The surface this nanobody covers on the Era-type G domain of the GTPase Era, from Leifsonia xyli subsp. xyli, is the side of a helix and the strand running next to it. Exposed leucines sit in the middle, with a lysine at one end.

The target sequence is: RAGFVSFVGRPNVGKSTLTNALVGEKIAITSSKPQTTRRAIRGIMHRREGQLILVDTPGVHRPRTLLGERLNTLVESTLGDVDVIGFCVPADERIGPGDRFINERLDDYPRAKKVAIVTKIDSARKTQVAEQLLAVSALREWEAIVPVSAVNSIQLDTLTTELMRLLPV

The starting nanobody is: QVQLQESGGGLVQPGGSLRLSCAASGFTFGDDDLSWVRQAPGEGREWVSTIDGEDGKTYYADSVKGRFTIARDNVKNTLYLLMDSLKSDDTAVYYCARYPRRGGPRMYWGQGTQVTVSS

This is the structural model for those sequences.
Amino acid sequence: RAGFVSFVGRPNVGKSTLTNALVGEKIAITSSKPQTTRRAIRGIMHRREGQLILVDTPGVHRPRTLLGERLNTLVESTLGDVDVIGFCVPADERIGPGDRFINERLDDYPRAKKVAIVTKIDSARKTQVAEQLLAVSALREWEAIVPVSAVNSIQLDTLTTELMRLLPV
Amino acid sequence: QVQLQESGGGLVQPGGSLRLSCAASGFTFGDDDLSWVRQAPGEGREWVSTIDGEDGKTYYADSVKGRFTIARDNVKNTLYLLMDSLKSDDTAVYYCARYPRRGGPRMYWGQGTQVTVSS
């Protein structure tokens, strides 16, 4: 399995922290940047099951700097959308108009599979996490909903497994 | 097929008690958090109670704390909600839910059971 994933959400919901935690544990990072017309790659996660490439935005062309037998299929398949969009909301803040706006924009990417990620569960009470999971489930049908803490490395392996499951063969 | 089937709802007077049951089929509960959620007429769904799948600790919404008790029976693969001191505000359809945690990425819902608290 190999594919592209992008995380989206309001500012300060923990997207960068999550990206850094995932990238810092399981990646080989290329030292060269793609050409100016390509999106920035934030990291590559290598697993026995395949490769997951984290990118900045869900709707731009992929860089062609990732070479290798497993990455060749990714380059050929990535004309436009990412394969999976991770929608991030923090466990300790109510879903507001900004979150709903971003959720509505996910309809602009009909081919991408959508996963909800409830971030910052280390900063929330169990009751807040339960309420937020319910609220997130009401926004749309998600392929998965994964509560995580990037800071405390809670359920990052679960999140990676669910994202990898959703990537093309 | 994963299915959750709620039962035990009905009409009860204020101050009364009910026991709701939720039978699972197509999976065992495992380590997933199990919850009760309710939806009053014309309103959104409201979280009621959760039992943690890992350590068995129980959690309650402020509106039901001290009156409701969540329990699970792993042998019968059944979740319970014991409701005491019922109020008219407790009138709702009650749903059993499997929250995404270690055992799965999806929320699964039952079809609900109606609880009506009326004099």
């Amino acid at each position: 399995r190999a594919g592209f994933v992008s995380f989206v959400g309001r500012p300060n919901v923990g997207k960068s922290t999550l990206t850094n935690a995932l990238v810092g544990e399981k990646i080989a990072i290329t030292s060269s940047k793609p050409q100016t017309t390509r999106r920035a790659i934030r990291g590559i996660m290598h697993r026995r099951e395949g490769q997951l490439i984290l990118v900045d935005t869900p709707g731009v062309h992929r860089p062609r700097t990732l070479l290798g037998e497993r990455l060749n299929t990714l380059v050929e398949s990535t004309l436009g959308d990412v394969d999976v969009i991770g929608f991030c909301v923090p466990a300790d803040e109510r879903i507001g108009p900004g979150d709903r706006f971003i959720n509505e924009r996910l309809d602009d990417y009909p081919r991408a599979k959508k996963v909800a990620i409830v971030t910052k569960i280390d900063s929330a009470r169990k009751t807040q996490v339960a309420e937020q999971l319910l609220a997130v489930s009401a926004l749309r049908e998600w392929e998965a909903i994964v509560p995580v803490s990037a800071v405390n490395s809670i359920q990052l392996d679960t999140l990676t497994t669910e994202l990898m499951r959703l990537l093309p063969v | 097929q994963v299915q959750l089937q709620e039962s035990g709802g009905g009409l009860v007077q204020p101050g009364g008690s009910l026991r709701l049951s939720c039978a699972a089929s197509g999976f065992t509960f495992g380590d997933d958090d199990l919850s009760w959620v309710r939806q009053a007429p014309g309103e959104g769904r409201e979280w009621v109670s959760t039992i943690d799948g890992e350590d068995g600790k129980t959690y309650y919404a402020d509106s039901v704390k001290g009156r409701f008790t969540i329990a699970r029976d792993n042998v019968k693969n059944t979740l319970y909600l014991l409701m005491d001191s019922l109020k008219s505000d407790d009138t709702a359809v009650y749903y059993c839910a499997r929250y995404p945690r270690r055992g799965g990425p999806r929320m699964y819902w039952g079809q609900g059971t109606q609880v009506t608290v009326s004099s």

Numbering runs sequentially along each chain and follows no antibody scheme. All structures and outcomes here are computed predictions about the interface, not measurements.

At the start, the binder's framework residues V37, R45 and W109 surround target L134, while Y99 and M107 from CDR3 rest against target L133. Binder P105 makes a backbone hydrogen bond with target I145 in the strand, and binder D33 and D52 form salt bridges with target K126. This design is our initial reference.

The first design is D33L/R101K. D33 in CDR1 pairs with target K126, and R101 in CDR3 holds a like charge near that lysine. Predicted binding is far weaker. The binder is no longer placed reliably, so there are no new contacts to read. Removing an acid while keeping a positive charge near the lysine may be unfavorable, but the edits cannot be separated.

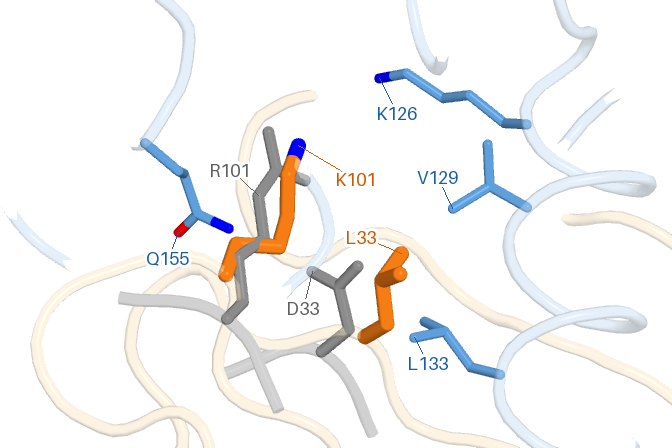
D33L/R101K, with old side chains in gray, new ones in orange, and target K126, V129, L133 and Q155 in blue. In every panel, a dashed line is a polar contact in that particular model; the text counts only contacts that most of the models share.

Next comes E54D/P100R. E54 in CDR2 has no consistent partner, while P100 in CDR3 leans on target I145. The design is predicted to bind better and becomes the reference. Neither new side chain holds a contact, but the binder shifts: Y99 now hydrogen bonds to the backbone of target I145, and S35 and W47 meet target L134. Binder D33 loses its salt bridge, R45 leaves target L134, and W47 leaves target A130. The benefit probably comes from this reseating.

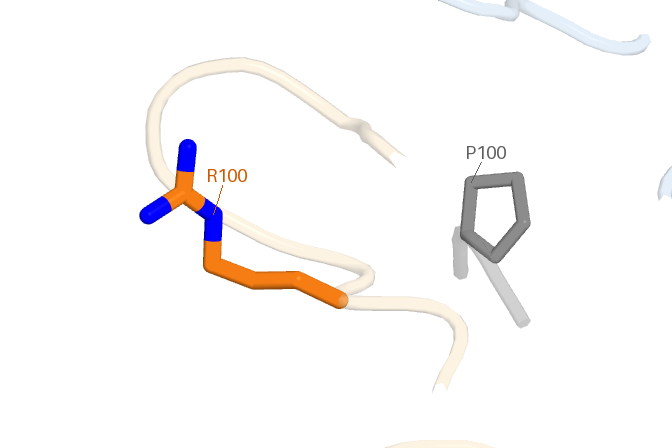
P100R, with the old binder superposed on the new pose and no target residue near enough to draw.

Y59H/M107W changes a CDR2 tyrosine lying against target T127 and the methionine that covers target L133, L134 and S137. The predicted effect is strongly negative. No dependable arrangement emerges. A rigid indole may be too bulky for the methionine's place on the helix, though the histidine could also be responsible.

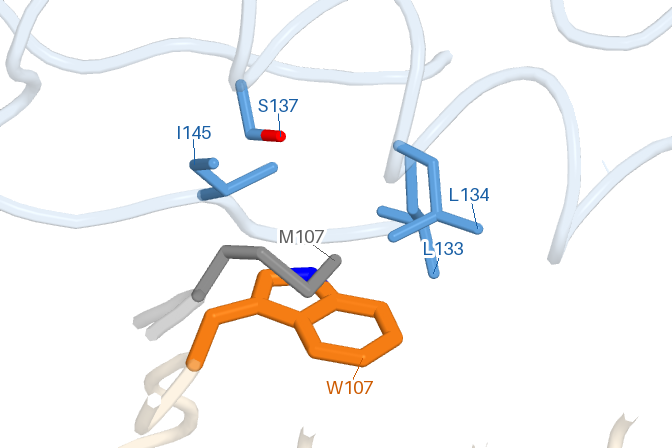
M107W beside target L133, L134, S137 and I145.

In S35L/T50P, the CDR1 serine being replaced touches target L134, and the CDR2 threonine grazes target A130. The pair is predicted to diminish binding greatly. The binder's position becomes uncertain. Proline within a strand removes a backbone hydrogen bond donor, and leucine may crowd the helix, so either could be the cause.

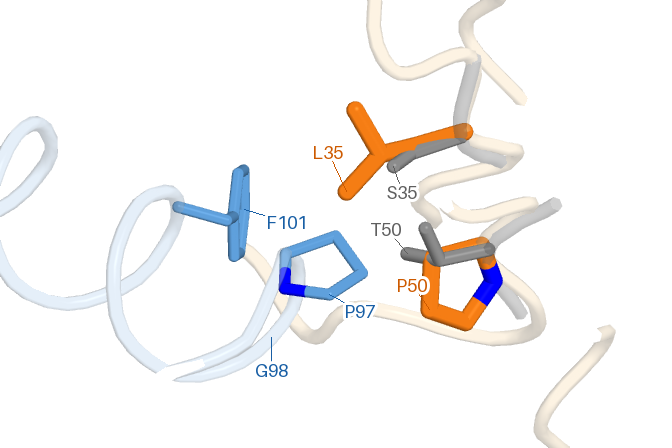
S35L/T50P with target P97, G98 and F101, the old binder superposed on the new pose.

S35Y/Y99L replaces the same serine along with Y99, which contacts target L133 and hydrogen bonds to the target strand. Predicted binding is much weaker, and the complex is poorly defined. Leucine cannot supply the tyrosine's hydroxyl, and a ring at binder position 35 may not fit where serine does.

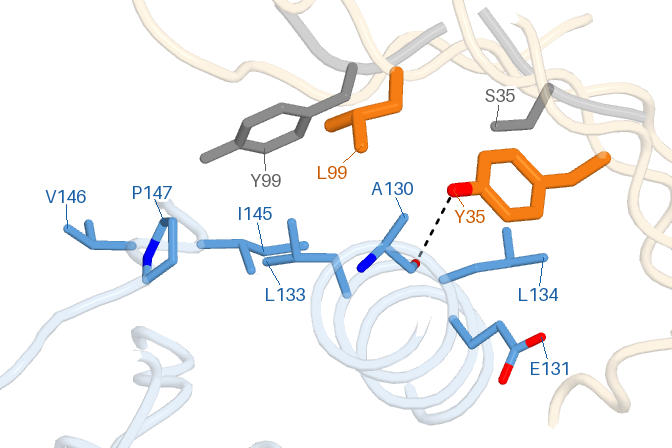
S35Y/Y99L among target A130, E131, L133, L134, I145, V146 and P147.

D33R/G104H alters D33, which has no regular partner in the reference, and G104 in CDR3, which skims target E162. Predicted binding is essentially unchanged, and the reference stays. H104 hydrogen bonds to target E162 and R165, while R33 only brushes target V129, A130 and L133. Binder Y59 picks up target K126, and W109 loses its packing against target S137. Exposed hydrogen bonds may gain little over those with water, or the two edits may offset each other.

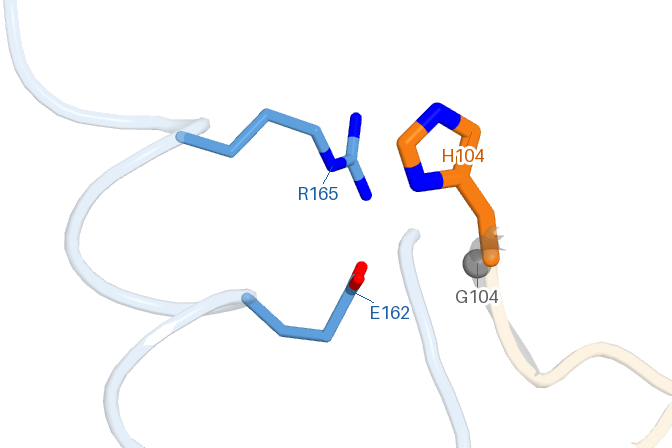
G104H with target E162 and R165.

D52W/Y99V exchanges the CDR2 aspartate paired with target K126 and the tyrosine spanning target L133 and I145. This design is predicted to bind far worse. The nanobody moves to another surface, with W52 against target R39, I41 and I44, and V99 against target F4, A40, I41 and V55. Losing the salt bridge and the tyrosine's hydrogen bond together plausibly leaves too little to specify the original site.

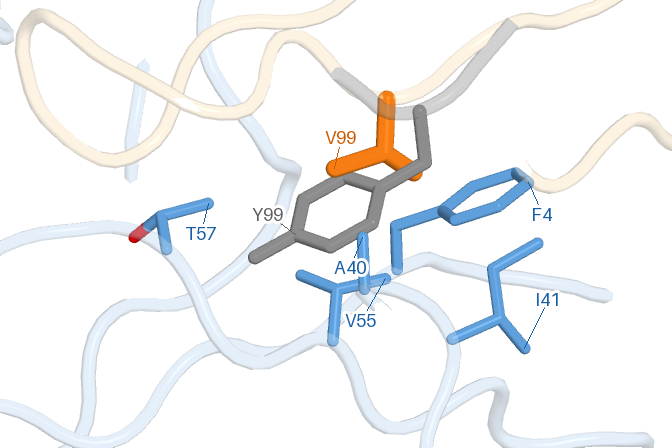
Y99V with target F4, A40, I41, V55 and T57, the old binder superposed on the new pose.

M107V is a single edit to the methionine over target L133, L134 and S137. The predicted effect is neutral, and methionine is kept. Valine still meets target L134 and S137 but falls short of L133. Binder S35, R106 and W109 lose some packing, while Y59 gains target K126. A smaller hydrophobic side chain appears adequate here.

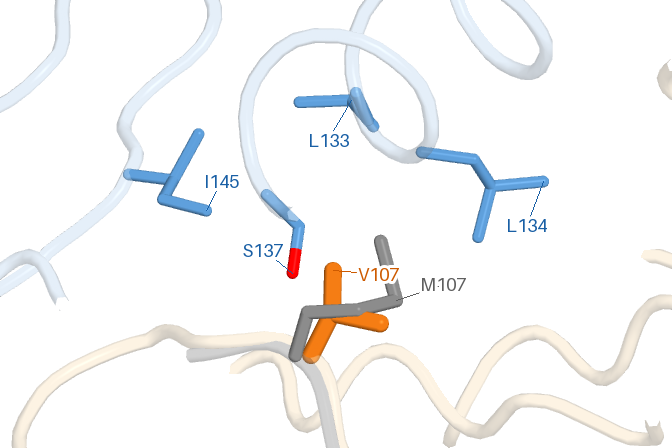
M107V beside target L133, L134, S137 and I145.

D52E/M107L lengthens the acid that pairs with target K126 and branches the side chain over the target's leucines. Predicted binding drops sharply. The model cannot settle on a placement, even though both edits are chemically conservative. The salt bridge may need aspartate's reach, or leucine's shape may suit the helix poorly.

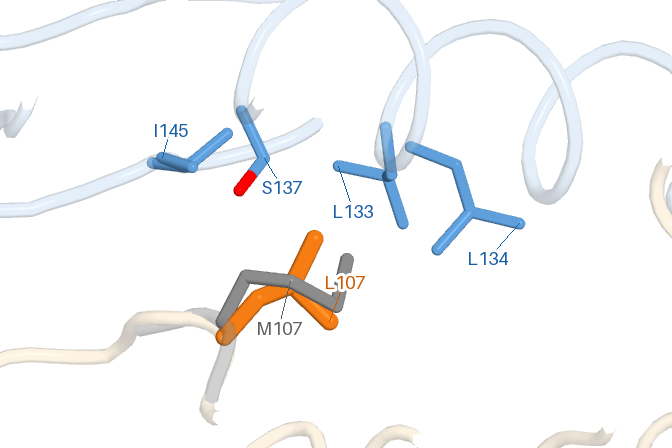
M107L beside target L133, L134, S137 and I145.

G104P replaces only the glycine that lightly touches target E162. It is predicted to boost binding and joins E54D/P100R in the reference. The proline ring rests against target R165. Proline also restricts the backbone, so it may hold CDR3 in a useful shape just before P105 meets the target strand.

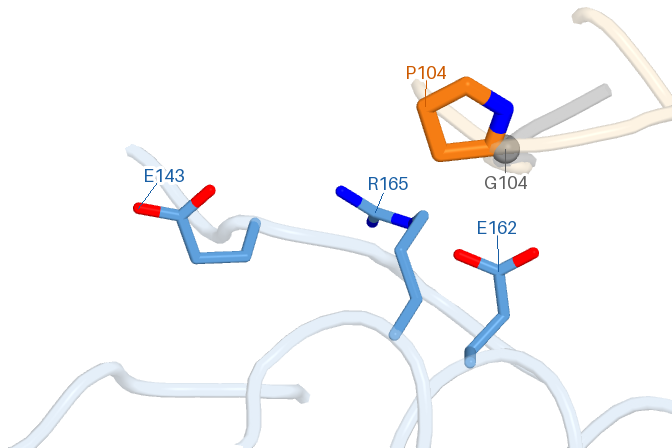
G104P with target E143, E162 and R165.

K57E reverses the charge of a CDR2 residue with no lasting target contact. Predicted binding stays about level, and the edit is not carried forward. The glutamate finds no partner either, which probably explains why its charge matters so little.

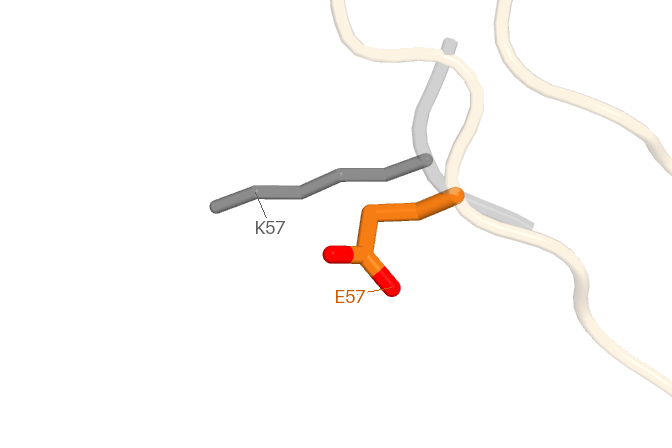
K57E, with no target residue near enough to draw.

P104Y puts an aromatic ring in place of the proline lying against target R165. The predicted effect is negative, so proline remains. Tyrosine contacts the same arginine, which suggests that proline's advantage lies in its backbone constraint more than in that contact.

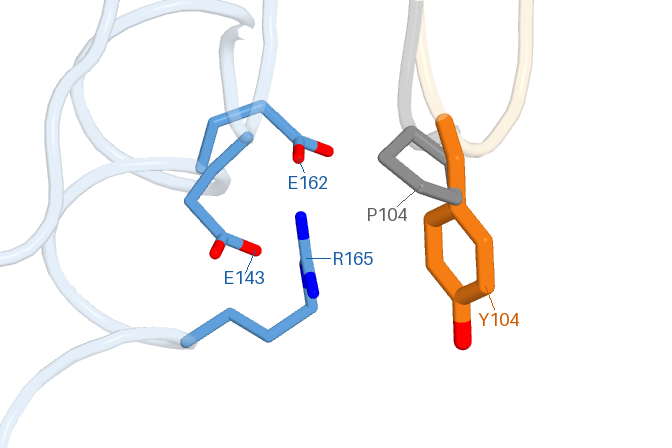
P104Y with target E143, E162 and R165.

T50I/G103P changes two residues in marginal contact, T50 with target A130 and G103 with target E162. Predicted binding is stronger, and both edits enter the reference. The new side chains touch those same partners just as lightly. Binder P105 gains packing against target A144, while P104 eases away from target R165. Further stiffening of CDR3 is a reasonable explanation, as is a more hydrophobic neighbor for the target alanine, but neither edit is tested alone.

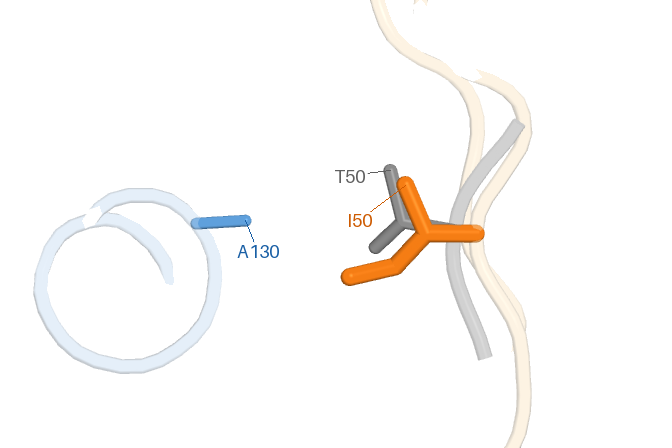
T50I next to target A130.

Y59H/M107I edits the tyrosine on target T127 and the methionine on target L133, L134 and S137. The design is predicted to bind much worse. Both new residues keep those partners, and I107 and P105 add packing against target I145, while binder S35 loses target L134. These small differences do not explain so large a drop.

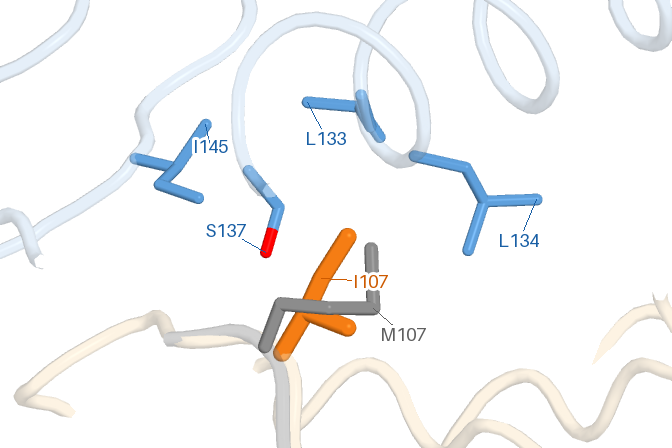
M107I beside target L133, L134, S137 and I145.

P103K/M107I combines the same methionine replacement with an edit to the proline grazing target E162. Predicted binding is far weaker. I107 again reaches target I145 as binder S35 leaves target L134. K103 finds no stable partner, and binder R106 loses its packing and hydrogen bond with target E143. Isoleucine is common to this design and the previous one and may lift the binder off the helix a little, but it is never isolated. Since valine is tolerated, branching alone is an unlikely cause.

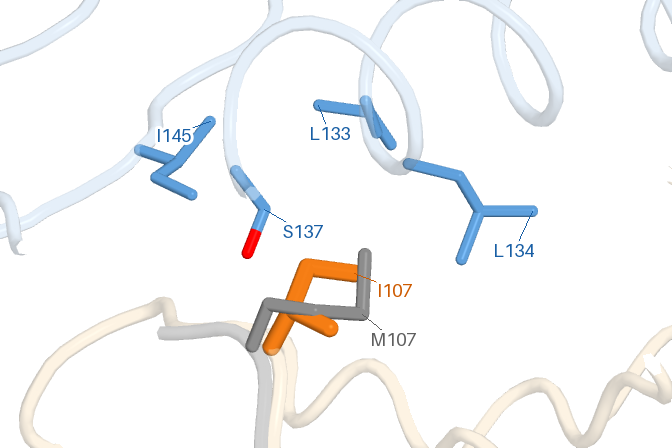
M107I with target L133, L134, S137 and I145 around it.

P103G/P104G returns both prolines to glycine. In the reference, both lightly touch target E162, and P104 also brushes target E143 and R165. The change is predicted to diminish binding. G103 loses contact, and G104 only skims target E162. Binder P105 trades target A144 for T158, and R106 loses its hydrogen bond to the backbone of target E143. This fits the idea that the prolines help by positioning their neighbors.

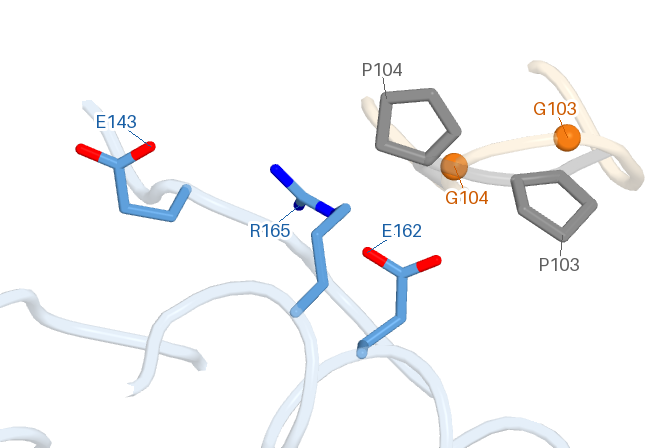
P103G/P104G with target E143, E162 and R165.

The best design overall carries T50I/E54D/P100R/G103P/G104P. It is predicted to bind far better than the start, and its interface is modelled with confidence.

Its sequence is: QVQLQESGGGLVQPGGSLRLSCAASGFTFGDDDLSWVRQAPGEGREWVSIIDGDDGKTYYADSVKGRFTIARDNVKNTLYLLMDSLKSDDTAVYYCARYRRRPPPRMYWGQGTQVTVSS

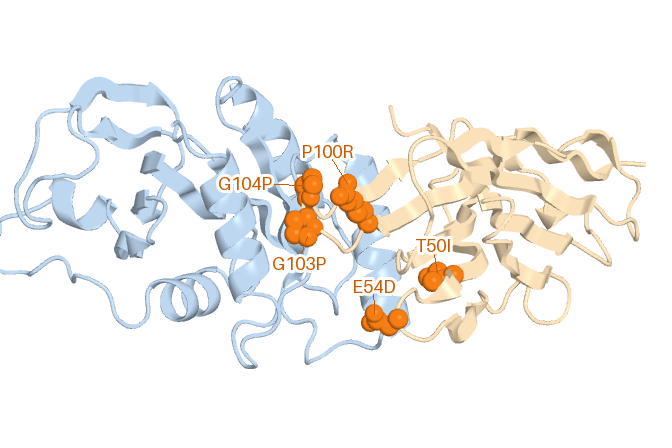
The final complex, with the target in pale blue, the binder in pale orange and side chains that differ from the start as orange spheres.

The predictions favor a binder that covers the target's helix with hydrophobic side chains and hydrogen bonds to the backbone beside it. Binder S35, V37, M107 and W109 enclose target L134, with W109 also hydrogen bonding to target S137. Methionine or valine serves at binder position 107. A tyrosine at binder position 99 links target L133 to the backbone of I145, and binder P105 and R106 continue the backbone contacts at target I145 and E143. At the end of the helix, the binder's aspartates D52 and D55 pair with target K126, and its aromatic W47 and Y59 cover target T127. Proline is favored at binder position 104, and probably at 103, apparently to shape the loop.

The predictions argue against returning that loop to glycine or putting tyrosine at position 104. They also disfavor every design that enlarges binder S35, replaces D52, Y59 or Y99, or puts tryptophan, leucine or isoleucine at 107, although those edits all come in pairs and their individual costs remain uncertain.